The target is a prolyl 4-hydroxylase alpha subunit Fe(2+) 2OG dioxygenase domain-containing protein, possibly a single domain of it: MREILKKDIEIARESGIVTFDDGLEMGLHQIRYTAKEGEPAYSSPLWLHRDDEPLVFVHLFNLTENSLGGDNLIASDHKTITNLIRLTSPLETLLLTKKPYHAVTPLGSGDENPAYRDILLVTFMNK

The starting design is a 79-residue minibinder: SEEAREALRRLARLRRGSAREVIRAWAAFQAIEQDADDIDVEIPDDVRRNPPRRPARSVADAVDRLRRNGVVVLRPDDQ

Predicted complex (target, then binder):
């Protein structure tokens, strides 16, 4: 955990996208998406959007082998999709600014067992 | 909402099909969810699934990619 956050902070500092001052807030969110047979898991919004935070790190901690979906859609505007990105290996990280629109497709289970996608979301926001 | 549930299941069952297939399934679900005939989405011929997997090896490389594209995928150096 500490080494992940140190690297995130180093990238955030070198990027110049956020200002490192007393008003900078760093958010940490551990999230498990659980899909059951016939019951996909998803988060809102499912449509293309921009986050409020100027810089976001999505660290994958776990994706079970029976997982389906959970794809990141990247778009250049509110309707034009340019990339579809699926994080699959532990500690792969998706970094996002406010520049692209994005969405995440629902997570599904490929068999009768639950499927899990575990992420650590690290956000930076100037007050 | 039976139609929406079936569309969501179809979307969730797409394994690693083409990017176009995934995007169309997602748009179909969104149209149902929003009670619309369709969703205004464009899928250019050059849409890419999983951009190049070469990891950024340095902070400078990661920052450069992030500034150019607004999005980048990283892997840890410990492999």
């Amino acid at each position: 955990m500490r080494e992940i956050l140190k690297k995130d902070i180093e990238i955030a500092r070198e990027s110049g996208i956020v200002t490192f001052d007393d008003g900078l807030e760093m958010g940490l969110h551990q999230i498990r998406y659980t899909a059951k047979e016939g019951e996909p898991a998803y988060s809102s919004p499912l449509w293309l959007h921009r986050d409020d935070e100027p810089l976001v790190f999505v660290h994958l901690f776990n994706l079970t082998e029976n997982s389906l979906g959970g794809d990141n859609l990247i778009a250049s505007d509110h309707k034009t999709i340019t990339n579809l990105i699926r994080l699959t290996s532990p500690l792969e990280t998706l970094l996002l600014t406010k520049k692209p629109y994005h969405a995440v497709t629902p997570l599904g289970s490929g068999d009768e067992n639950p499927a899990y996608r575990d992420i650590l979301l690290v956000t930076f926001m100037n007050k | 909402s039976e139609e929406a549930r079936e569309a969501l299941r179809r979307l969730a069952r797409l394994r690693r099909g083409s990017a176009r297939e995934v995007i169309r399934a997602w748009a179909a679900f969104q149209a149902i969810e929003q009670d619309a005939d369709d969703i205004d989405v464009e899928i250019p011929d050059d849409v890419r699934r999983n951009p190049p997997r070469r990891p950024a090896r340095s902070v400078a490389d990661a920052v450069d990619r992030l500034r150019r594209n607004g999005v980048v995928v990283l892997r840890p150096d410990d492999q």

The site spreads over several faces of the target. The binder's first two helices lie against target loops bearing Pro40, Leu46, Trp47 and Pro106. A long binder loop follows the target from Lys79 to Leu84, the third helix meets the target's helix around Glu14, and a short strand pairs with the target from Thr93 to Thr97.

None of these binders has been made or assayed, and all structures and binding effects are predictions. Each step mutates the template, meaning the best design so far, and is compared with it.

The first step combines D40E, N50L and V59F. In the binder's long loop, Asp40 forms a salt bridge with target Lys79 and Asn50 hydrogen-bonds through its backbone to target Leu84. Val59, in the third helix, rests against target Glu10, Ile11 and Glu14. The set is predicted to be harmless, with no gain, so the template stays. The new residues keep these contacts, and Leu50 adds target Ile85. Binder Arg49 loses its salt bridge to target Asp71 at no evident net cost.

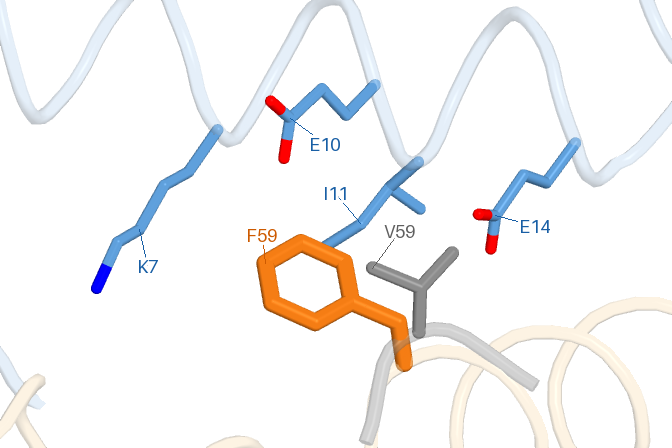
V59F beside target Lys7, Glu10, Ile11 and Glu14, with the old side chain gray, the new one orange and the target's residues blue. The close-ups each come from a single predicted structure, whose polar contacts are dashed; the discussion ignores those that don't recur across predictions.

Next come N50D, at that same backbone pairing, and V71T, where the binder's strand touches target Ile74 and Leu96. The predicted effect is neutral. Asp50 keeps the backbone bond, which probably explains this position's tolerance. Thr71 trades its nonpolar contacts for a hydrogen bond to the backbone of target Leu95, perhaps an even exchange.

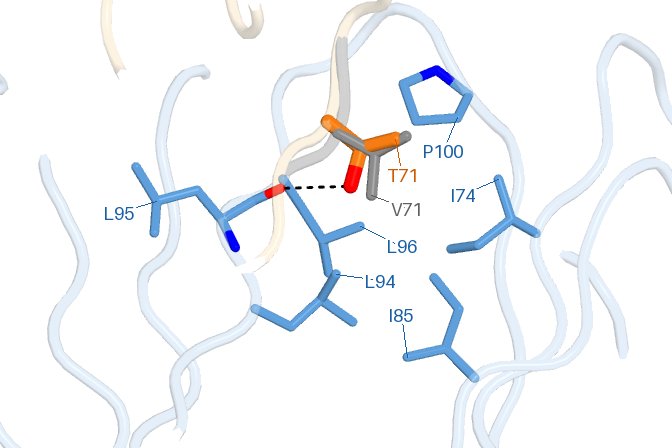
V71T among target Ile74, Leu94, Leu95 and Leu96.

Q30F and R48K follow. Binder Gln30, in the second helix, lies against target Leu46 and Trp47 and hydrogen-bonds to the Leu46 backbone, while Arg48 pairs its backbone with target Thr82 and Leu84. Predicted stability hardly moves. Phe30 keeps the packing without the hydrogen bond, and Lys48 keeps only the Leu84 pairing. Neither lost bond appears essential.

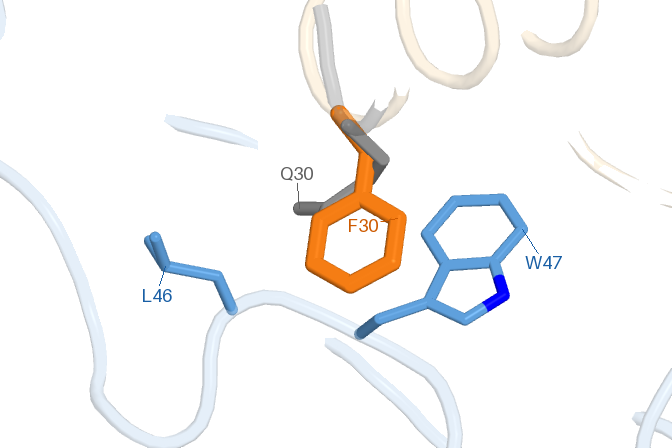
Q30F next to target Leu46 and Trp47.

L14M changes a residue in the loop after the binder's first helix, with no lasting target contact. It is predicted to make no real difference. Methionine also stays clear of the target, leaving little to gain or lose.

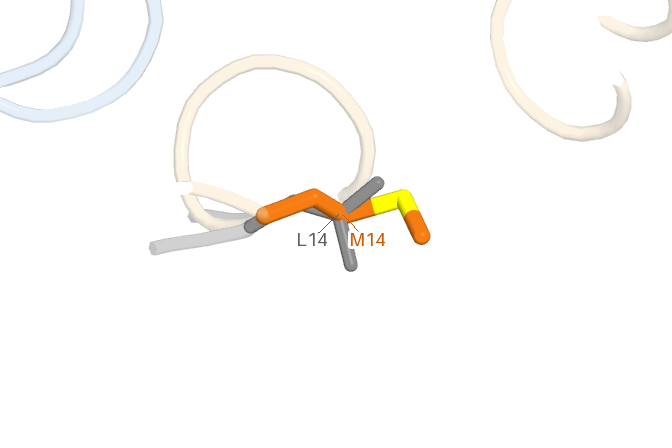
L14M, with no target residue near enough to be drawn.

The next step joins W26Y, V59N and R67D. Binder Trp26, in the second helix, nestles among target Leu46, Trp47, Leu73, Ala103 and Thr105 and hydrogen-bonds to the Leu46 backbone. In the third helix, Val59 touches the target's helix and Arg67 bonds to the backbones of target Glu14 and Ser15. Together the mutations are predicted to be harmless but no help. Tyr26 keeps the hydrogen bond and most of the packing, suggesting that another large aromatic can serve. Asn59 hydrogen-bonds to Glu14, while Asp67 gives up arginine's bonds and only grazes target Lys99.

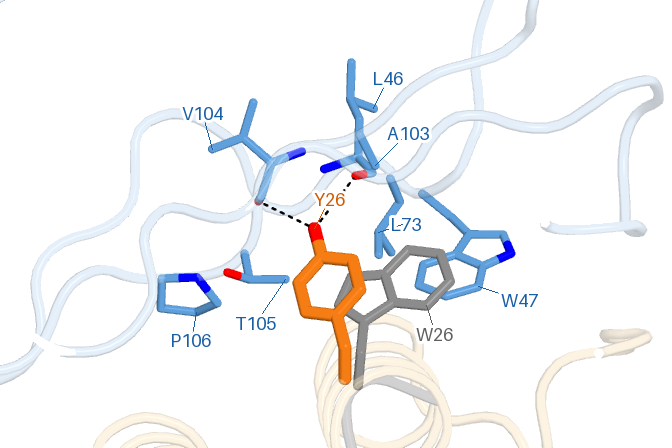
W26Y among target Leu46, Trp47, Leu73, Ala103, Thr105 and Pro106.

L14F returns to the binder's loop leucine that has no steady partner. Again the predicted effect is negligible. The ring merely brushes target Leu68, so this position seems too peripheral to use extra bulk.

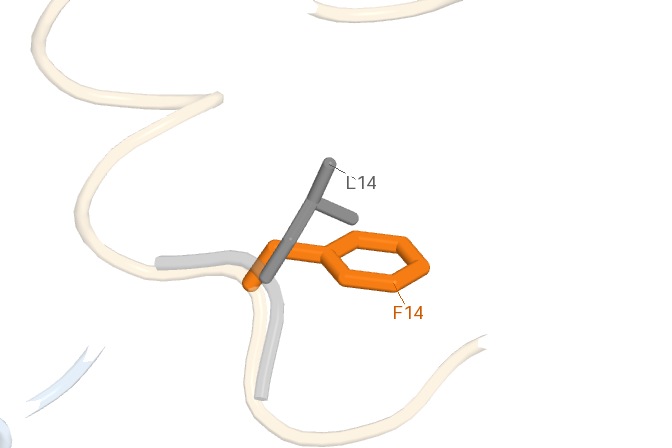
L14F, with no target residue within drawing range.

V22I enlarges a second-helix residue that leans on target Leu84. The complex is predicted to be about as stable as before. Isoleucine touches the same leucine, and its extra carbon finds no new partner. Binder Arg49 again loses its salt bridge without an apparent penalty.

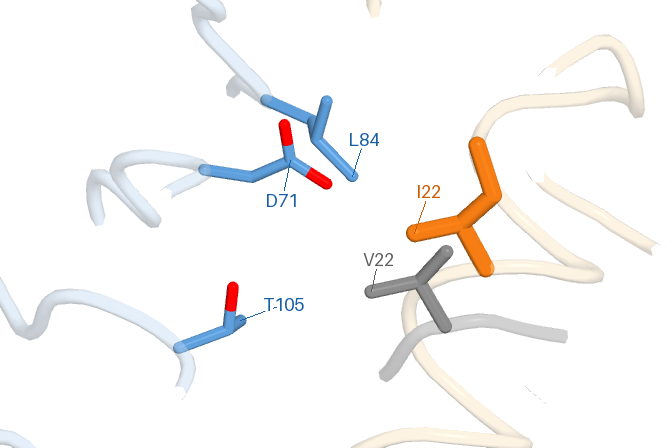
V22I near target Asp71, Leu84 and Thr105.

R48T alters the long-loop arginine whose backbone pairs with target Thr82 and Leu84. The predicted effect is neutral, and the starting design remains the template. Threonine preserves the pairing and adds a hydrogen bond to target Asn83. As with lysine, the backbone seems to matter more here than the side chain.

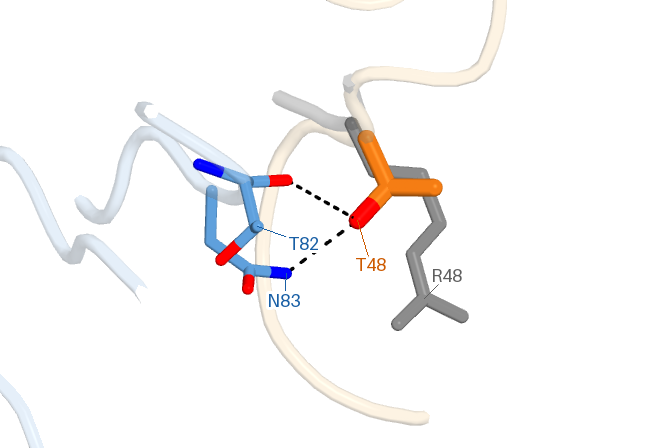
R48T alongside target Thr82 and Asn83.

Q79L replaces the binder's C-terminal glutamine, which has no stable contact with the target. This mutation is predicted to stabilize the complex, and it enters the template. Leu79 settles against target Lys7, plausibly covering the nonpolar stretch of the lysine side chain and tethering a loose end. Contacts also shift around the binder's first two helices, so the benefit may not be wholly local.

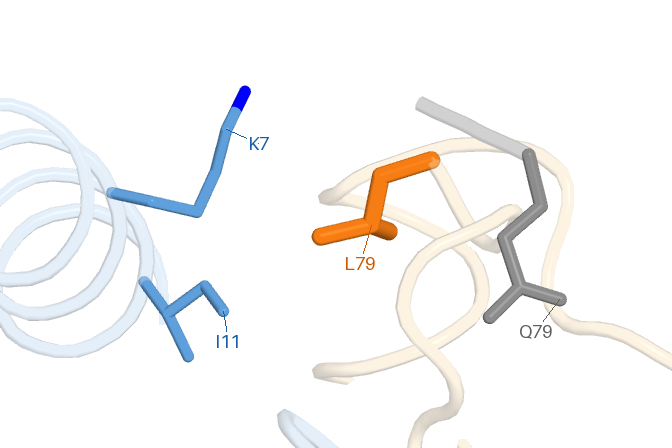
Q79L near target Lys7 and Ile11, with the old binder laid onto the new pose.

A12D, I23M and L66M each touch a different binder helix. Ala12 sits against target Pro40 and Pro106, Ile23 against target Ile81 and Leu84, and Leu66 against target Ile17, Leu95 and Thr97. The predicted effect is strongly negative, and the set is dropped. Asp12 moves to target Leu68, and binder Arg9 loses its hold on target Gly38 and Pro40. Met23 exchanges Leu84 for target Leu73, while Met66 reaches further, to target Ser15 and Leu55. A charge beside nonpolar surface could be costly, as could crowding by methionine, but the step cannot separate these causes.

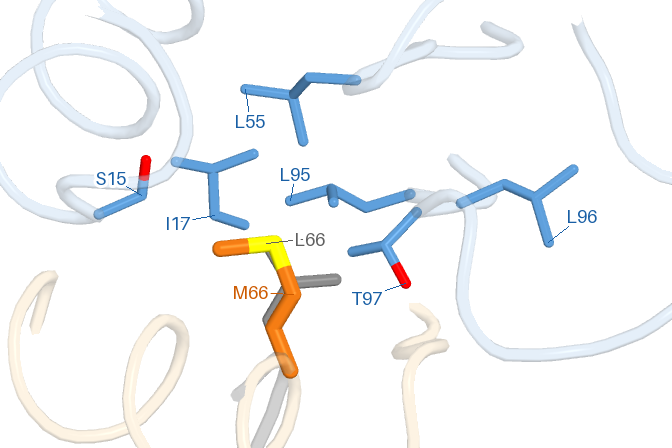
L66M among target Ser15, Ile17, Leu55, Leu95 and Thr97.

A12L and V72L come next. Binder Ala12 still touches target Pro40 and Pro106, and Val72, in the strand, both pairs with and leans on target Leu95. The two are predicted to be helpful and join Q79L in the template. Leu12 contacts target Leu68 and Gly108, and Leu72 keeps the backbone pairing. Binder Arg9 loses the same contacts as before, so that loss alone is unlikely to explain the preceding setback. Leucine should suit Leu68 better than aspartate does, though neither mutation is tested alone.

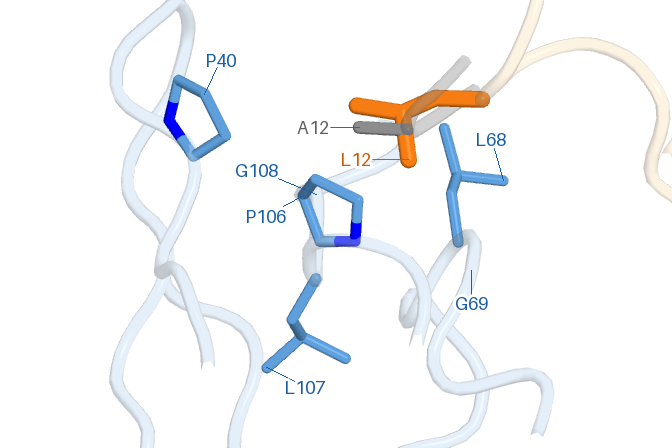
A12L near target Pro40, Leu68, Pro106 and Gly108.

V71H revisits the binder's strand valine that touches target Ile74 and Leu96. It is predicted to be neither helpful nor harmful, and is set aside. Histidine retains only the Ile74 contact. Together with the threonine result, this suggests that close nonpolar packing is optional here.

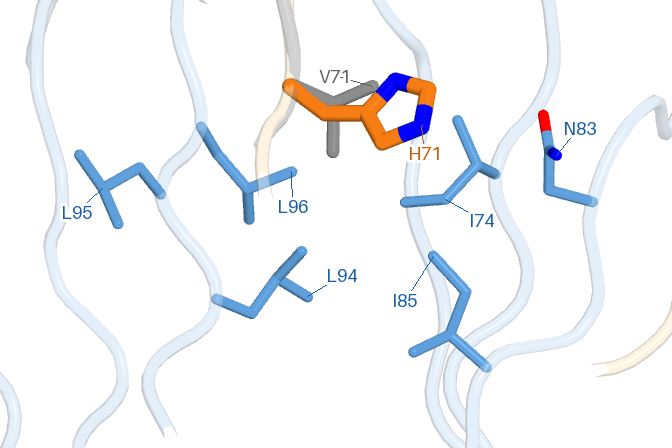
V71H among target Ile74, Ile85, Leu94 and Leu96.

W26V is paired with P76N. Binder Trp26 now bonds to the backbone of target Leu46 and touches Trp47, Leu73, Ala103, Val104 and Thr105, while binder Pro76, past the strand, rests on target Leu91. The pair is predicted to destabilize the complex and is discarded. Val26 reaches only Trp47 and Thr105, without the hydrogen bond. Asn76 skims the target near Pro90, and binder Leu79 leaves target Lys7. Since tyrosine is tolerated at 26, lost aromatic bulk is a plausible cause, but a loosened tail could matter as well.

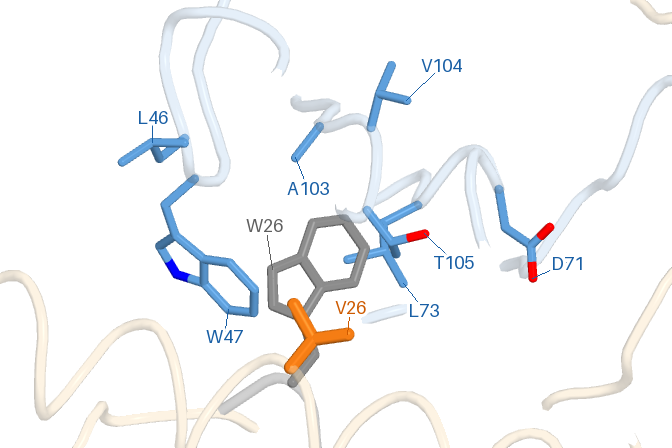
W26V among target Leu46, Trp47, Leu73, Ala103, Val104 and Thr105.

L11F puts a ring in the binder's first helix, where leucine touches target Pro106. Predicted binding is essentially unchanged. Phe11 meets target Gly69 and Thr105 instead, apparently swapping one patch for an equivalent one.

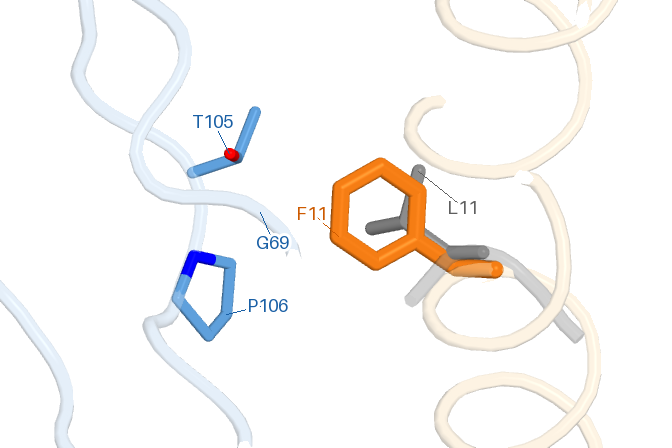
L11F beside target Gly69, Thr105 and Pro106.

R15Q, Q30M and L66V arrive together. Binder Arg15, in the loop after the first helix, lies along target Leu68. Gln30 has its packing and hydrogen bond at target Leu46 and Trp47, and Leu66 touches target Ile17, Leu95 and Thr97. The predicted effect is positive, and all three are carried forward. Gln15 keeps Leu68 and adds a hydrogen bond to the backbone of target Gly69. Met30 offers a flexible nonpolar chain to Leu46 and Trp47, and Val66 touches only Leu95. The new bond may help, but phenylalanine at 30 brought no net gain and valine loses contacts, so the credit stays with the group.

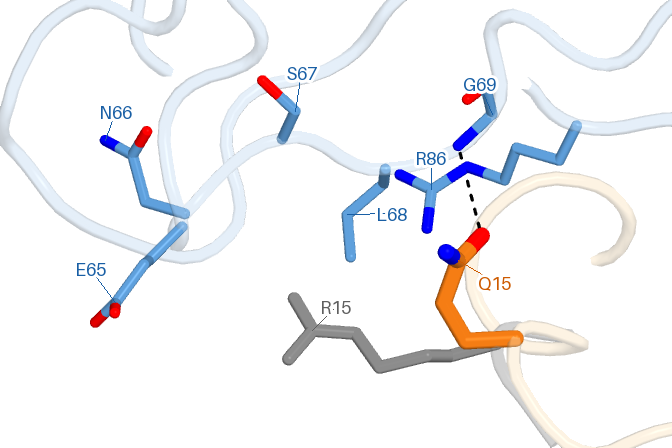
R15Q near target Ser67, Leu68, Gly69 and Arg86.

L72F enlarges the binder's strand residue that pairs with and touches target Leu95. It is predicted to be harmless, without improving on the template. Phe72 keeps the backbone pairing but makes no steady side-chain contact, so the pairing is probably this position's main contribution.

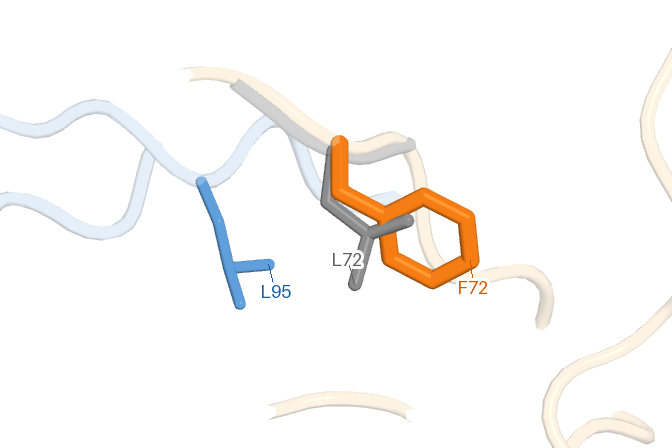
L72F beside target Leu95.

L8F and I39L form the next step. Binder Leu8, in the first helix, touches target Pro40, Tyr42 and Pro106, while Ile39, in the long loop, currently has no steady partner. The predicted effect is neutral. Phe8 keeps the prolines and trades Tyr42 for target Glu39 and Gly108, and Leu39 reaches target Trp47. The contacts do not explain why this added packing brings no benefit.

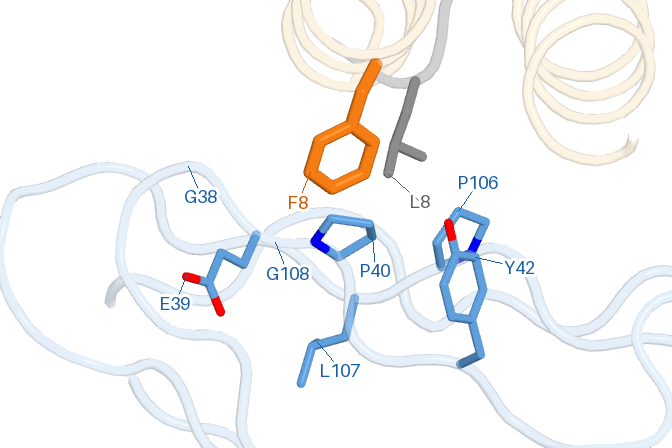
L8F near target Glu39, Pro40, Tyr42, Pro106 and Gly108.

V41N and R49T both fall in the binder's long loop. Val41 rests on target Ile81, and Arg49 lies against target Leu84 while forming a salt bridge with target Asp71. The pair is predicted to be very harmful, and the template stands. Asn41 loses steady contact, and Thr49 keeps only Leu84. Nearby, binder Asp40 loses its salt bridge to target Lys79, and binder Glu42 loses its backbone bond to Lys79 and its packing with Thr80. Because the Arg49 bridge has vanished harmlessly before, losing a nonpolar anchor at 41 is the likelier cause, though it is not isolated.

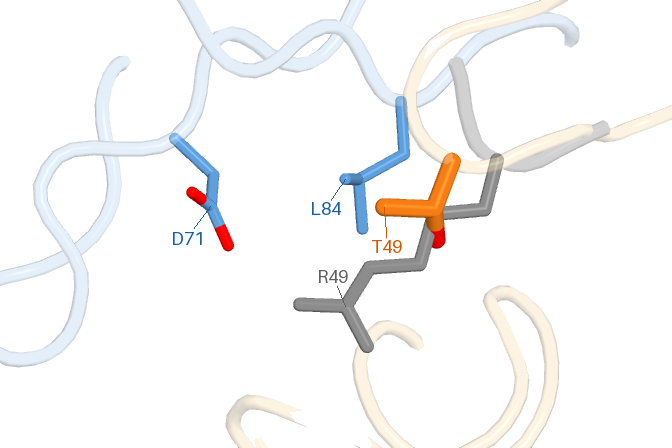
R49T next to target Asp71 and Leu84.

The best design carries A12L, R15Q, Q30M, L66V, V72L and Q79L: SEEAREALRRLLRLQRGSAREVIRAWAAFMAIEQDADDIDVEIPDDVRRNPPRRPARSVADAVDRVRRNGVLVLRPDDL

Its interface is modelled with confidence, and it is predicted to be far better than the starting design.

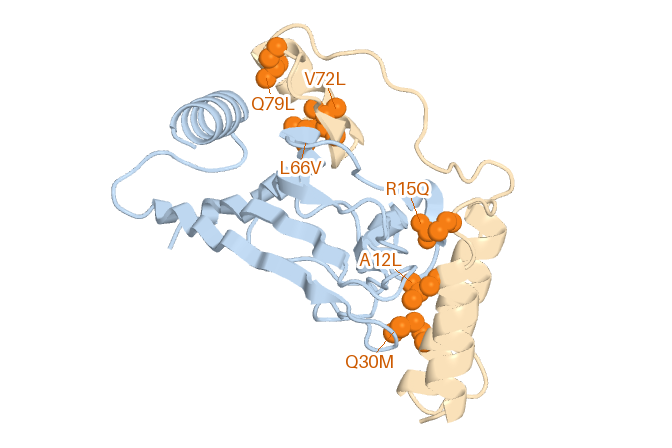
The whole final complex, with the target pale blue, the binder pale orange and side chains that differ from the start as orange spheres.

The predictions favor a binder that keeps two stretches of backbone pairing: its positions 42, 48 and 50 along target Lys79 to Leu84, and 70, 72 and 74 along target Thr93 to Thr97. Side chains at binder positions 48, 50, 71 and 72 can vary. Around this frame, the favored design has a large aromatic at 26 facing target Leu73 and Thr105, valine at 41 against target Ile81, and leucine at 79 against target Lys7, the only gain traced to a single mutation. With less individual certainty, the predictions also favor leucine at 12 and glutamine at 15 near target Leu68, methionine at 30 against target Leu46 and Trp47, and valine at 66 beside target Leu95.

Extra bulk at binder positions 8, 11, 14, 22 or 59 brings no predicted gain. The combinations to avoid are aspartate at 12 with methionines at 23 and 66, valine at 26 with asparagine at 76, and asparagine at 41 with threonine at 49. Each puts a polar or charged residue, or a much smaller one, where a nonpolar side chain meets the target.